Student: The target is a bacterial DUF5329 domain-containing protein: MAICKRITATLFTALTAGLLLVSEAFALSPQEETRVENLLTAVGKQEQLIFIRNGSEHNAADAESHLCLKLSKTKKRLSTAEQFVDKVASGSSISGKPYQVKLPGKDPVDAKVYLTELLAETDKAAAAKPE

The starting design is a 78-residue minibinder: SEKEKIKEFVKNIIKVIKNKNLSEEEQIKELEKYLKEFLKEFGSEKKKEFQKELKKKIKGVDFPHPSLIEFLELFFLQ

Predicted complex (target, then binder):
């Protein structure tokens, strides 16, 4: 079971606001949601990855958890995994600062660049595995 | 007007962020209070305008705790 599904179910069992805007008629398809989940799982598996957001460093597990939380809050307004990377995982909607990824021995790179490349890798891996 | 009331909420949010006499936990609690009051008065349909006005005022503001940025971000994602 993907870690995003467990974290999502745990973190969102308490619906707090009485506002239900169910006007959005679309969400990530199951196929697109799977693409995002595969991507975020791959982030968490990069155990030496440092995810930098808003000036703070976070390990791979924290990065995966944070991005899973953002997925659960945004998937009703997204159509594709690429949109998740470009609009949600790339930076802070409040500070305007891009997120960054640092791997051992390398300079930080924008999370958008890193995640776009990783998404292509996880897509390729998924296509190589017959279901 | 609604826009001026929304700007007043933004001013209060900024004042909380800048209040160095509050701990991180106290700042989050105060932010939560104002955000609940906003929702009570305007509902979620005015969140986009609220976020837009907040982003204008938050430029150049020094955040003592990055967690405040992430708290606000999650509020506007809902």
């Amino acid at each position: 079971m993907a870690i995003c599904k467990r974290i999502t179910a745990t973190l969102f069992t308490a619906l707090t606001a009485g506002l239900l805007l169910v006007s959005e008629a679309f969400a990530l398809s199951p196929q697109e949601e799977t693409r995002v989940e595969n991507l975020l799982t791959a982030v968490g598996k990069q155990e030496q990855l440092i995810f930098i957001r808003n000036g703070s460093e976070h390990n791979a597990a924290d990065a995966e958890s944070h991005l899973c939380l953002k997925l659960s809050k945004t998937k009703k307004r997204l159509s594709t995994a690429e949109q998740f990377v470009d609009k949600v995982a790339s930076g802070s909607s409040i500070s305007g600062k891009p997120y960054q990824v640092k791997l051992p021995g390398k300079d930080p790179v924008d999370a958008k660049v890193y995640l776009t490349e990783l998404l292509a890798e996880t897509d390729k891996a998924a296509a190589a595995k017959p279901e | 007007s609604e826009k001026e009331k929304i700007k007043e909420f933004v001013k209060n949010i900024i004042k909380v962020i800048k209040n160095k006499n509050l701990s991180e936990e106290e700042q989050i609690k105060e932010l939560e209070k104002y955000l609940k009051e906003f929702l009570k008065e305007f509902g979620s349909e005015k969140k986009k305008e609220f976020q837009k006005e907040l982003k204008k005022k938050i430029k150049g503001v020094d955040f003592p705790h990055p967690s405040l940025i992430e708290f606000l971000e999650l509020f506007f994602l809902q």

How does it sit on the target?

Tutor: Every structure and binding effect here is predicted, and none is measured. The binder docks mainly through its fourth helix. Its Ile69, Leu72 and Phe76 gather around Ile94 in a target loop. Binder Glu70 forms a salt bridge with target Arg53, while binder Glu73 pairs with target Lys70 and hydrogen-bonds to Ser92 and Tyr99. The binder's Leu74, Leu77 and Gln78 lie along the target helix carrying Leu69, Lys70, Lys73 and Thr74.

Student: The first mutation, E70D, shortens the binder acid that pairs with target Arg53. What happens?

Tutor: The mutant ranks better and becomes the incumbent, the design that further mutations build on. Asp70 keeps the salt bridge, binder Glu73 shifts its hydrogen bonding from target Ser92 to Ser93, and binder Leu74 leaves target Lys73. The shorter acid may seat the helix more favorably.

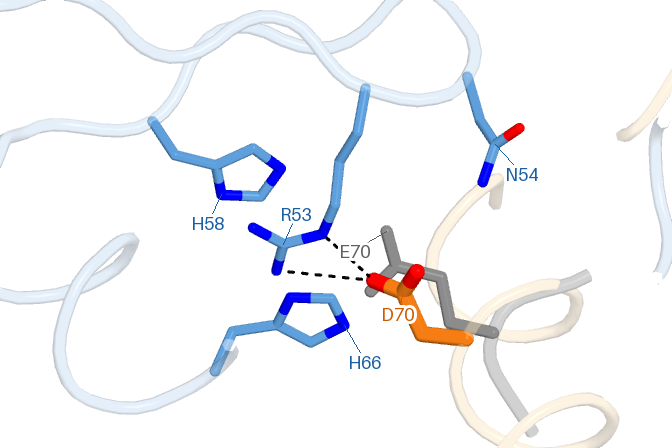
E70D near target Arg53 and Asn54, with the old side chain gray, the new one orange and target residues blue. In every panel, a dashed line is a polar contact in that particular model; the text counts only contacts that most of the models share.

Student: What about E73D with L77K? Binder Glu73 engages target Lys70, Ser93 and Tyr99, and binder Leu77 rests against target Lys70, Lys73 and Thr74.

Tutor: That ranks far worse, with no reliable docked structure. Aspartate may not reach those partners, and the added lysine may be repelled by the target's lysines. Either could be responsible.

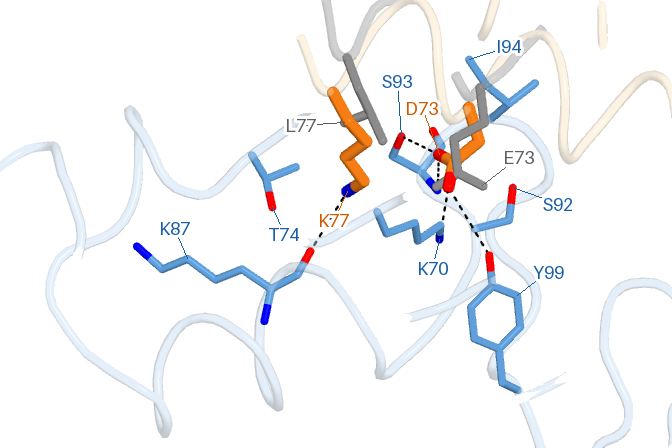
E73D and L77K with target Lys70, Thr74, Ser93 and Tyr99.

Student: And K7E with Q51L? Binder Lys7 has no persistent target contact, while Gln51, in the binder's third helix, leans on target Ile94.

Tutor: Predicted affinity is essentially unchanged, so the incumbent stays. Leu51 only grazes Ile94, and binder Lys55 gains a hydrogen bond to the backbone of target Ser93. Neither mutated position seems critical.

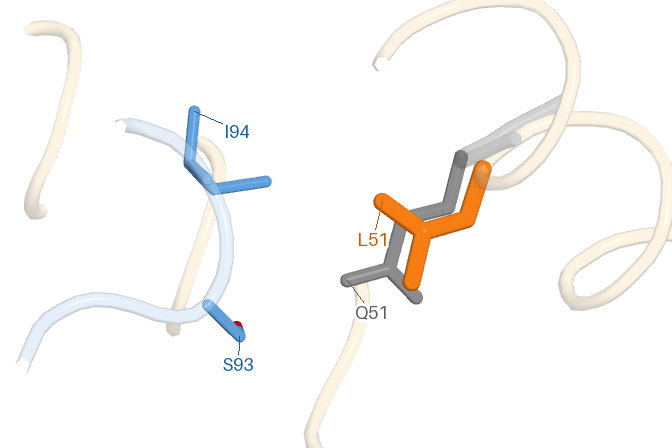
Q51L beside target Ser93 and Ile94.

Student: Next is I58M with D70Q. Ile58, also in the binder's third helix, touches target Ile94, and Asp70 pairs with target Arg53.

Tutor: This mutant ranks far worse and cannot be placed with confidence. Neutral glutamine cannot form the salt bridge, which is a plausible cause, though methionine may also fit poorly.

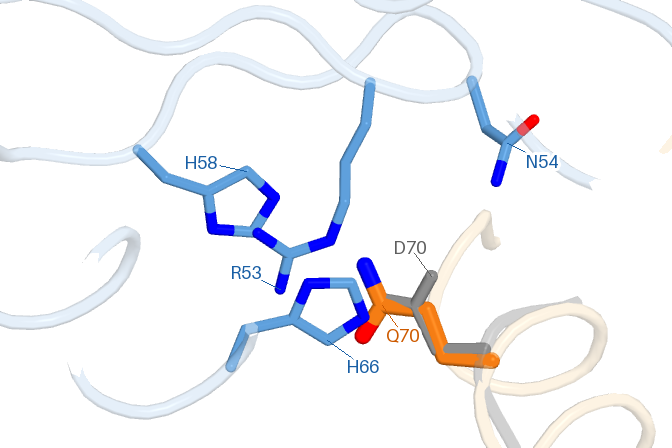
D70Q overlaid on the earlier design's pose, near target Arg53 and Asn54.

Student: F76N replaces a binder ring that lies against target Ile94. How does it fare?

Tutor: Predicted affinity is lower. Asn76 hardly reaches Ile94. New hydrogen bonds form from binder Asp70 to target Asn54 and from binder Glu73 to target Ser92, and binder Leu74 regains target Lys73. These apparently fail to offset putting a polar group in a hydrophobic cluster.

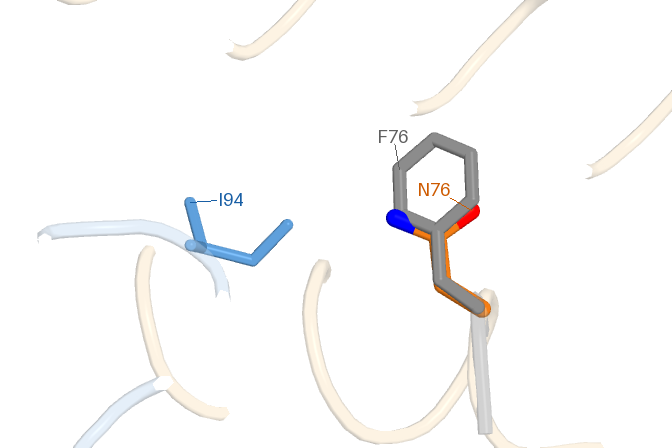
F76N beside target Ile94.

Student: What does I58A do to another of the binder's contacts with target Ile94?

Tutor: It ranks worse. Alanine makes only glancing contact there. Since this mutation comes alone, it suggests that the bulk of Ile58 helps enclose the target's side chain.

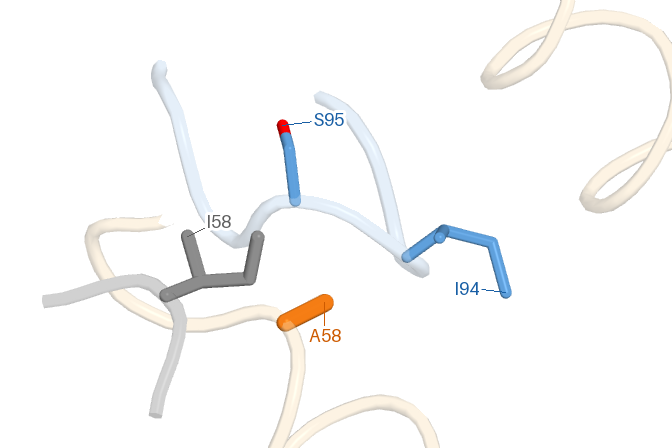
I58A with target Ile94 and Ser95.

Student: Now Q51T with F76L. Both original binder residues touch target Ile94.

Tutor: Predicted affinity is higher, and both mutations pass into the new incumbent. Each new side chain only brushes Ile94. Binder Glu73 regains target Ser92 and binder Leu74 regains target Lys73, but that also happens with F76N, so those contacts alone don't explain the gain. Leucine may preserve a hydrophobic helix face where asparagine cannot, though its effect is inseparable from threonine's.

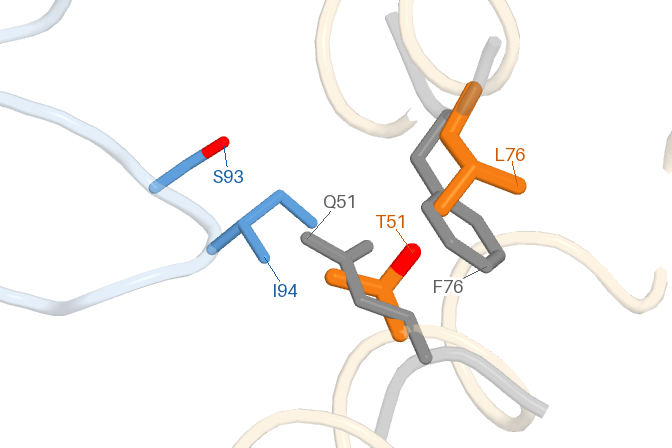
Q51T and F76L with target Ser93 and Ile94.

Student: How about I69H with D70S? Binder Ile69 sits against target Asn54, Ile94 and Ser95, and Asp70 still holds target Arg53.

Tutor: The pair ranks far worse, and no dependable pose emerges. Serine removes the charge while histidine puts a polar ring at a packing site, so two neighboring anchors may be failing together.

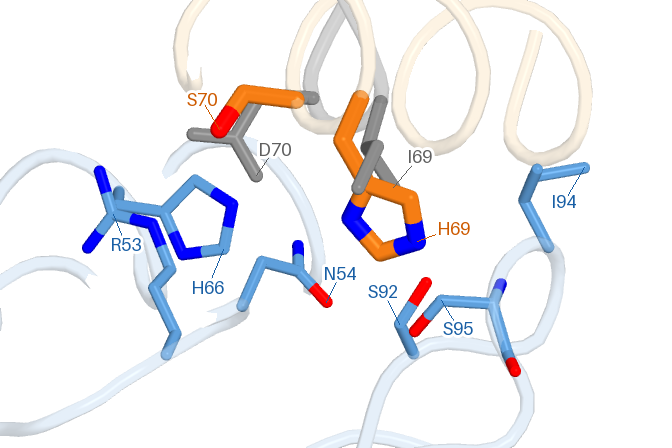
I69H and D70S overlaid on the earlier pose, with target Arg53, Asn54, Ile94 and Ser95.

Student: And I58Y with L74W? Binder Ile58 meets target Ile94, and binder Leu74 meets target Leu69, Lys70 and Lys73.

Tutor: Predicted affinity is far lower, and the docking is uncertain. One or both rings may be too large for spaces that suit aliphatic side chains.

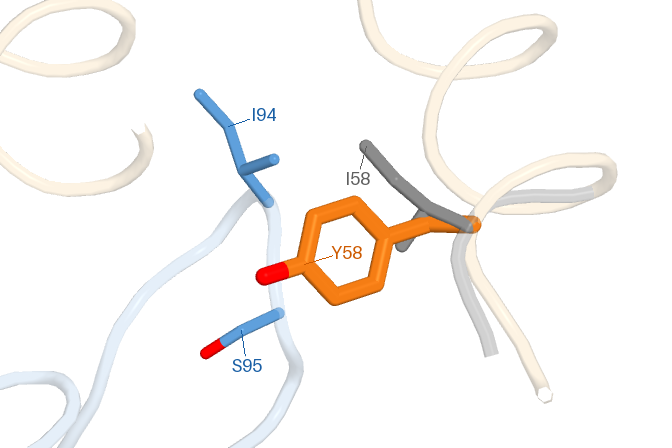
I58Y near target Ile94 and Ser95.

Student: I69L swaps in an isomer where the binder touches target Asn54, Ile94 and Ser95. Does that matter?

Tutor: Yes, it ranks worse. Leucine keeps the same neighbors, but binder Lys55 loses contact with target Ser93, and binder Glu73 loses its hydrogen bond to target Ser92. Isoleucine's branching probably helps align the binder with this loop.

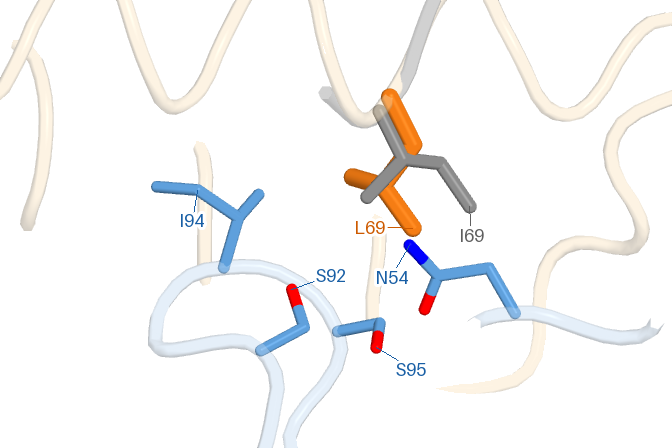
I69L among target Asn54, Ser92, Ile94 and Ser95.

Student: S67K and L68P change residues early in the binder's fourth helix, neither in sustained contact with the target. What follows?

Tutor: The ranking is about level, and neither is kept. Both positions stay off the interface. Binder Phe63 picks up target Asn54, Ser95 and Lys97, while binder Lys55 loses target Ile94 and binder Ile69 loses target Ser95. These shifts may cancel, and proline is often tolerated near a helix's start.

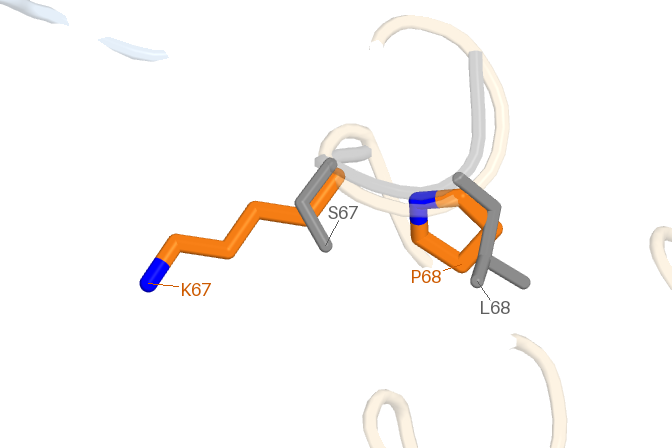
S67K and L68P, with no target residue near enough to draw.

Student: What about E73T with L77V? Binder Glu73 bonds to target Lys70, Ser92, Ser93 and Tyr99. Binder Leu77 lies on the target helix, and a backbone hydrogen bond links it to target Arg77.

Tutor: It ranks far worse, without a trustworthy pose. Threonine lacks the charge and reach that this polar network probably needs, and valine may cover less of the target helix.

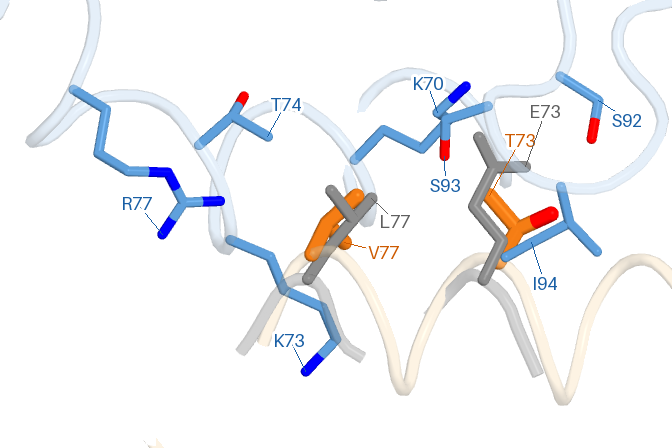
E73T and L77V overlaid on the earlier pose, with target Lys70, Thr74, Arg77 and Ser93.

Student: Next, L54V with P66D. Binder Leu54, in the third helix, touches target Ile94, while Pro66, in the fourth, just skims target Asn54 and Ser56.

Tutor: Predicted affinity is lower. Asp66 makes hydrogen bonds to target Ser56 and His58, but Val54 no longer holds Ile94. The lost hydrophobic packing may outweigh polar bonds that must compete with water.

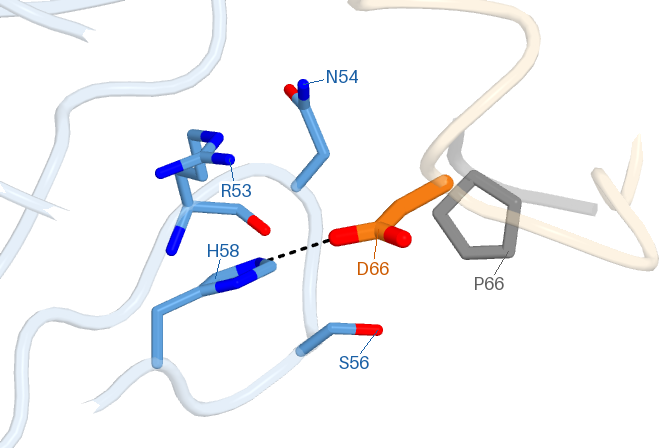
P66D with target Asn54, Ser56 and His58.

Student: And K55S with L72W? Binder Lys55 lies against target Ser93 and Ile94, and binder Leu72 now has only slight contact with Ile94.

Tutor: This one ranks far worse, and its placement is unresolved. Tryptophan might crowd the space around Ile94, or serine might give up useful packing from lysine's long chain.

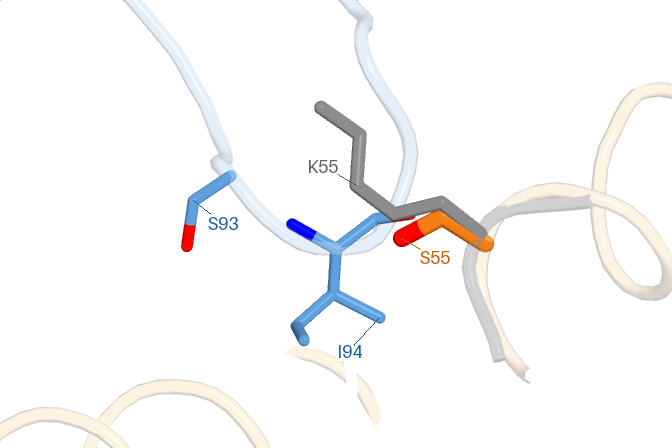
K55S overlaid on the earlier pose, beside target Ser93 and Ile94.

Student: E73S with L77Y changes the binder's acid at target Lys70 and the serine loop, plus its leucine on target Lys70, Lys73 and Thr74. How does that rank?

Tutor: Far worse, again with no convincing pose. Serine is short and neutral, so loss of the Glu73 network is a likely reason. This pair alone cannot tell us what tyrosine contributes.

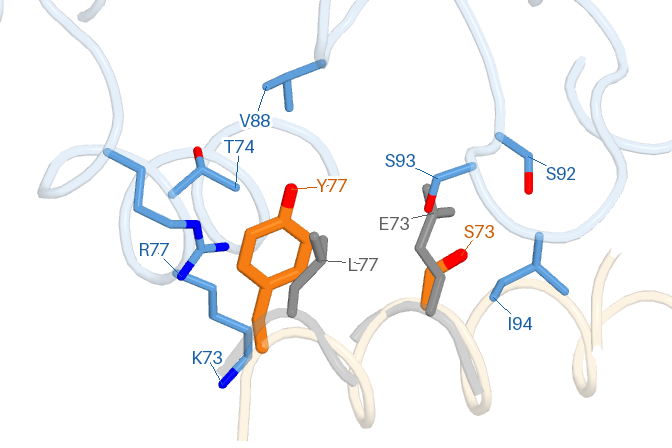
E73S and L77Y overlaid on the earlier pose, with target Lys73, Thr74, Ser92 and Ser93.

Student: What of L54P with E73K? Binder Leu54 contacts target Ile94, and binder Glu73 has its salt bridge to target Lys70.

Tutor: Predicted affinity is much lower, and no clear binding mode appears. Reversing the charge likely sets lysine against lysine, while proline may disrupt the binder's third helix.

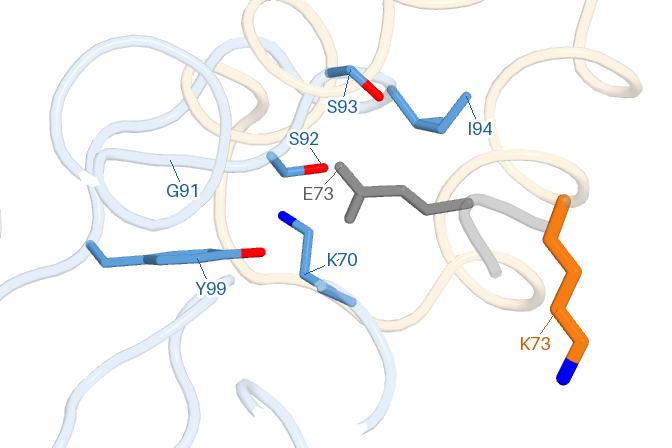
E73K overlaid on the earlier pose, with target Lys70, Ser92, Ser93 and Tyr99.

Student: Then K55F with Q78Y. Binder Lys55 touches target Ser93 and Ile94, and the binder's terminal Gln78 both contacts and hydrogen-bonds to target Lys73.

Tutor: The mutant ranks far worse. Phe55 keeps the same partners and binder Leu72 gains packing against target Ile94, but Tyr78 leaves target Lys73 for Leu19. Losing that terminal hydrogen bond may contribute, although the contacts don't readily explain so large a drop.

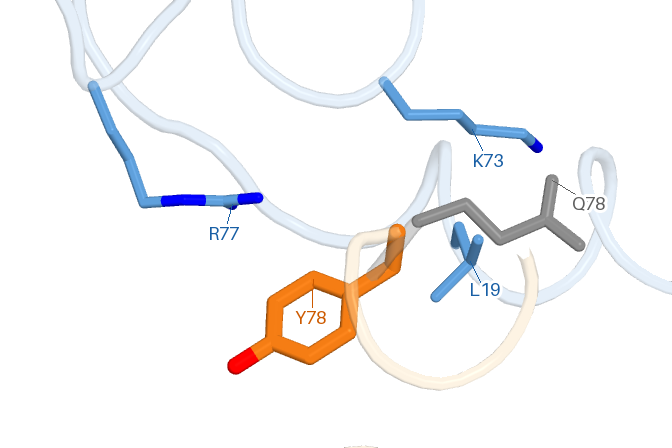
Q78Y with the old binder overlaid on the new pose, showing target Leu19, Lys73 and Arg77.

Student: How about L54Q with I69W? Both original binder residues touch target Ile94, and Ile69 also meets target Asn54 and Ser95.

Tutor: Predicted affinity is far lower, with no reliable fit to inspect. Glutamine brings polarity into the hydrophobic cluster, and tryptophan probably overfills a site sensitive even to leucine.

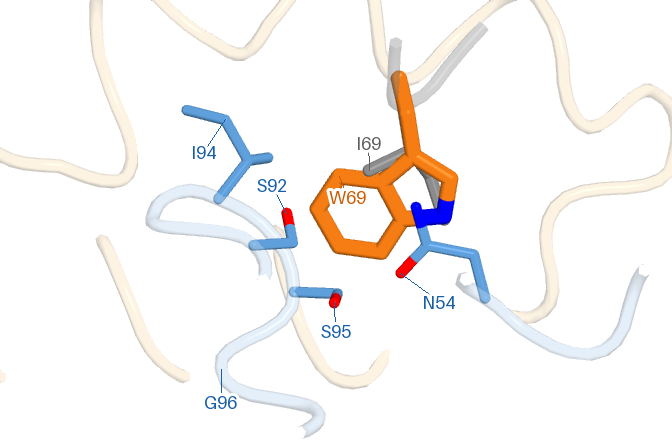
I69W overlaid on the earlier pose, with target Asn54, Ile94 and Ser95.

Student: And L68A with L77Y? Binder Leu68 has no lasting target contact. Binder Leu77 rests on target Lys70, Lys73 and Thr74, with its backbone hydrogen bond to target Arg77.

Tutor: It ranks far better and becomes the incumbent. Tyr77 keeps the packing partners without that hydrogen bond, and Ala68 stays off the interface. Binder Phe63 gains target Asn54 and Lys97, and binder Pro66 gains target Ser56. Meanwhile binder Lys55 lets go of target Ser93 and Ile94, and binder Ile69 of target Ser95.

The ring may cover the lysines' hydrocarbon chains well, and alanine may let the binder settle differently, but neither can take sole credit. Tyrosine's acceptance here does suggest that E73S is the liability in their earlier pairing.

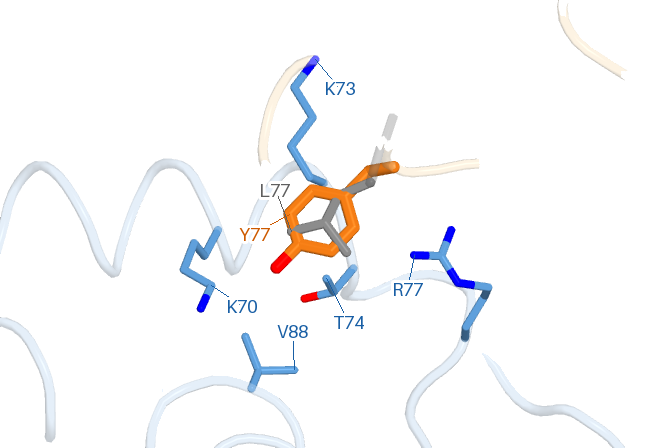
L77Y with target Lys70, Lys73, Thr74 and Arg77.

Student: Which design is best overall?

Tutor: This incumbent, which carries Q51T, L68A, E70D, F76L and L77Y: SEKEKIKEFVKNIIKVIKNKNLSEEEQIKELEKYLKEFLKEFGSEKKKEFTKELKKKIKGVDFPHPSAIDFLELFLYQ

It ranks far better than the starting design, and its interface is predicted with confidence.

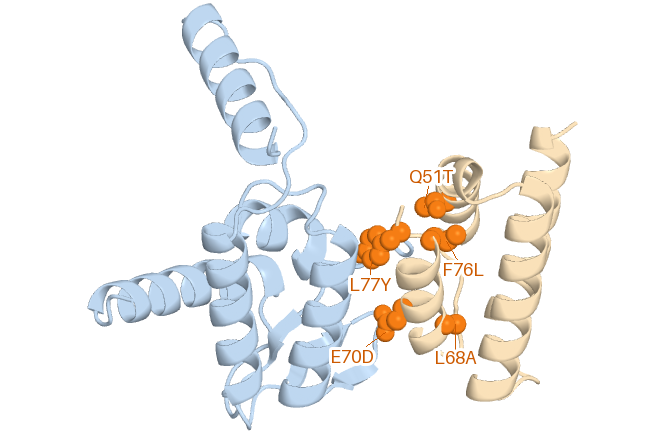
The whole final complex, with the target pale blue, the binder pale orange and side chains that differ from the start as orange spheres.

Student: So what does this target want from a binder?

Tutor: The predictions favor a fitted hydrophobic cradle for target Ile94, made from binder Leu54, Ile58 and Ile69. Single mutations support keeping bulk at 58 and isoleucine's shape at 69. Beside the cradle they favor two binder acids: a short Asp70 for target Arg53, and a longer Glu73 for target Lys70 and Ser93. Every mutant replacing Glu73 ranks far worse, though each carries a second mutation.

Along the target helix, the favored binder residues are Leu74 and Tyr77, the latter in combination with Ala68. Binder Phe63, Pro66 and Gln78 add contacts at the edges, and position 76 seems best kept hydrophobic.

The predictions argue against neutralizing or reversing the acids, shrinking the cradle or making it polar, and, on evidence from paired mutations, putting large rings at binder positions 58, 69, 72 or 74. Extra hydrogen bonds do not raise predicted affinity in the mutants that also lose packing around target Ile94.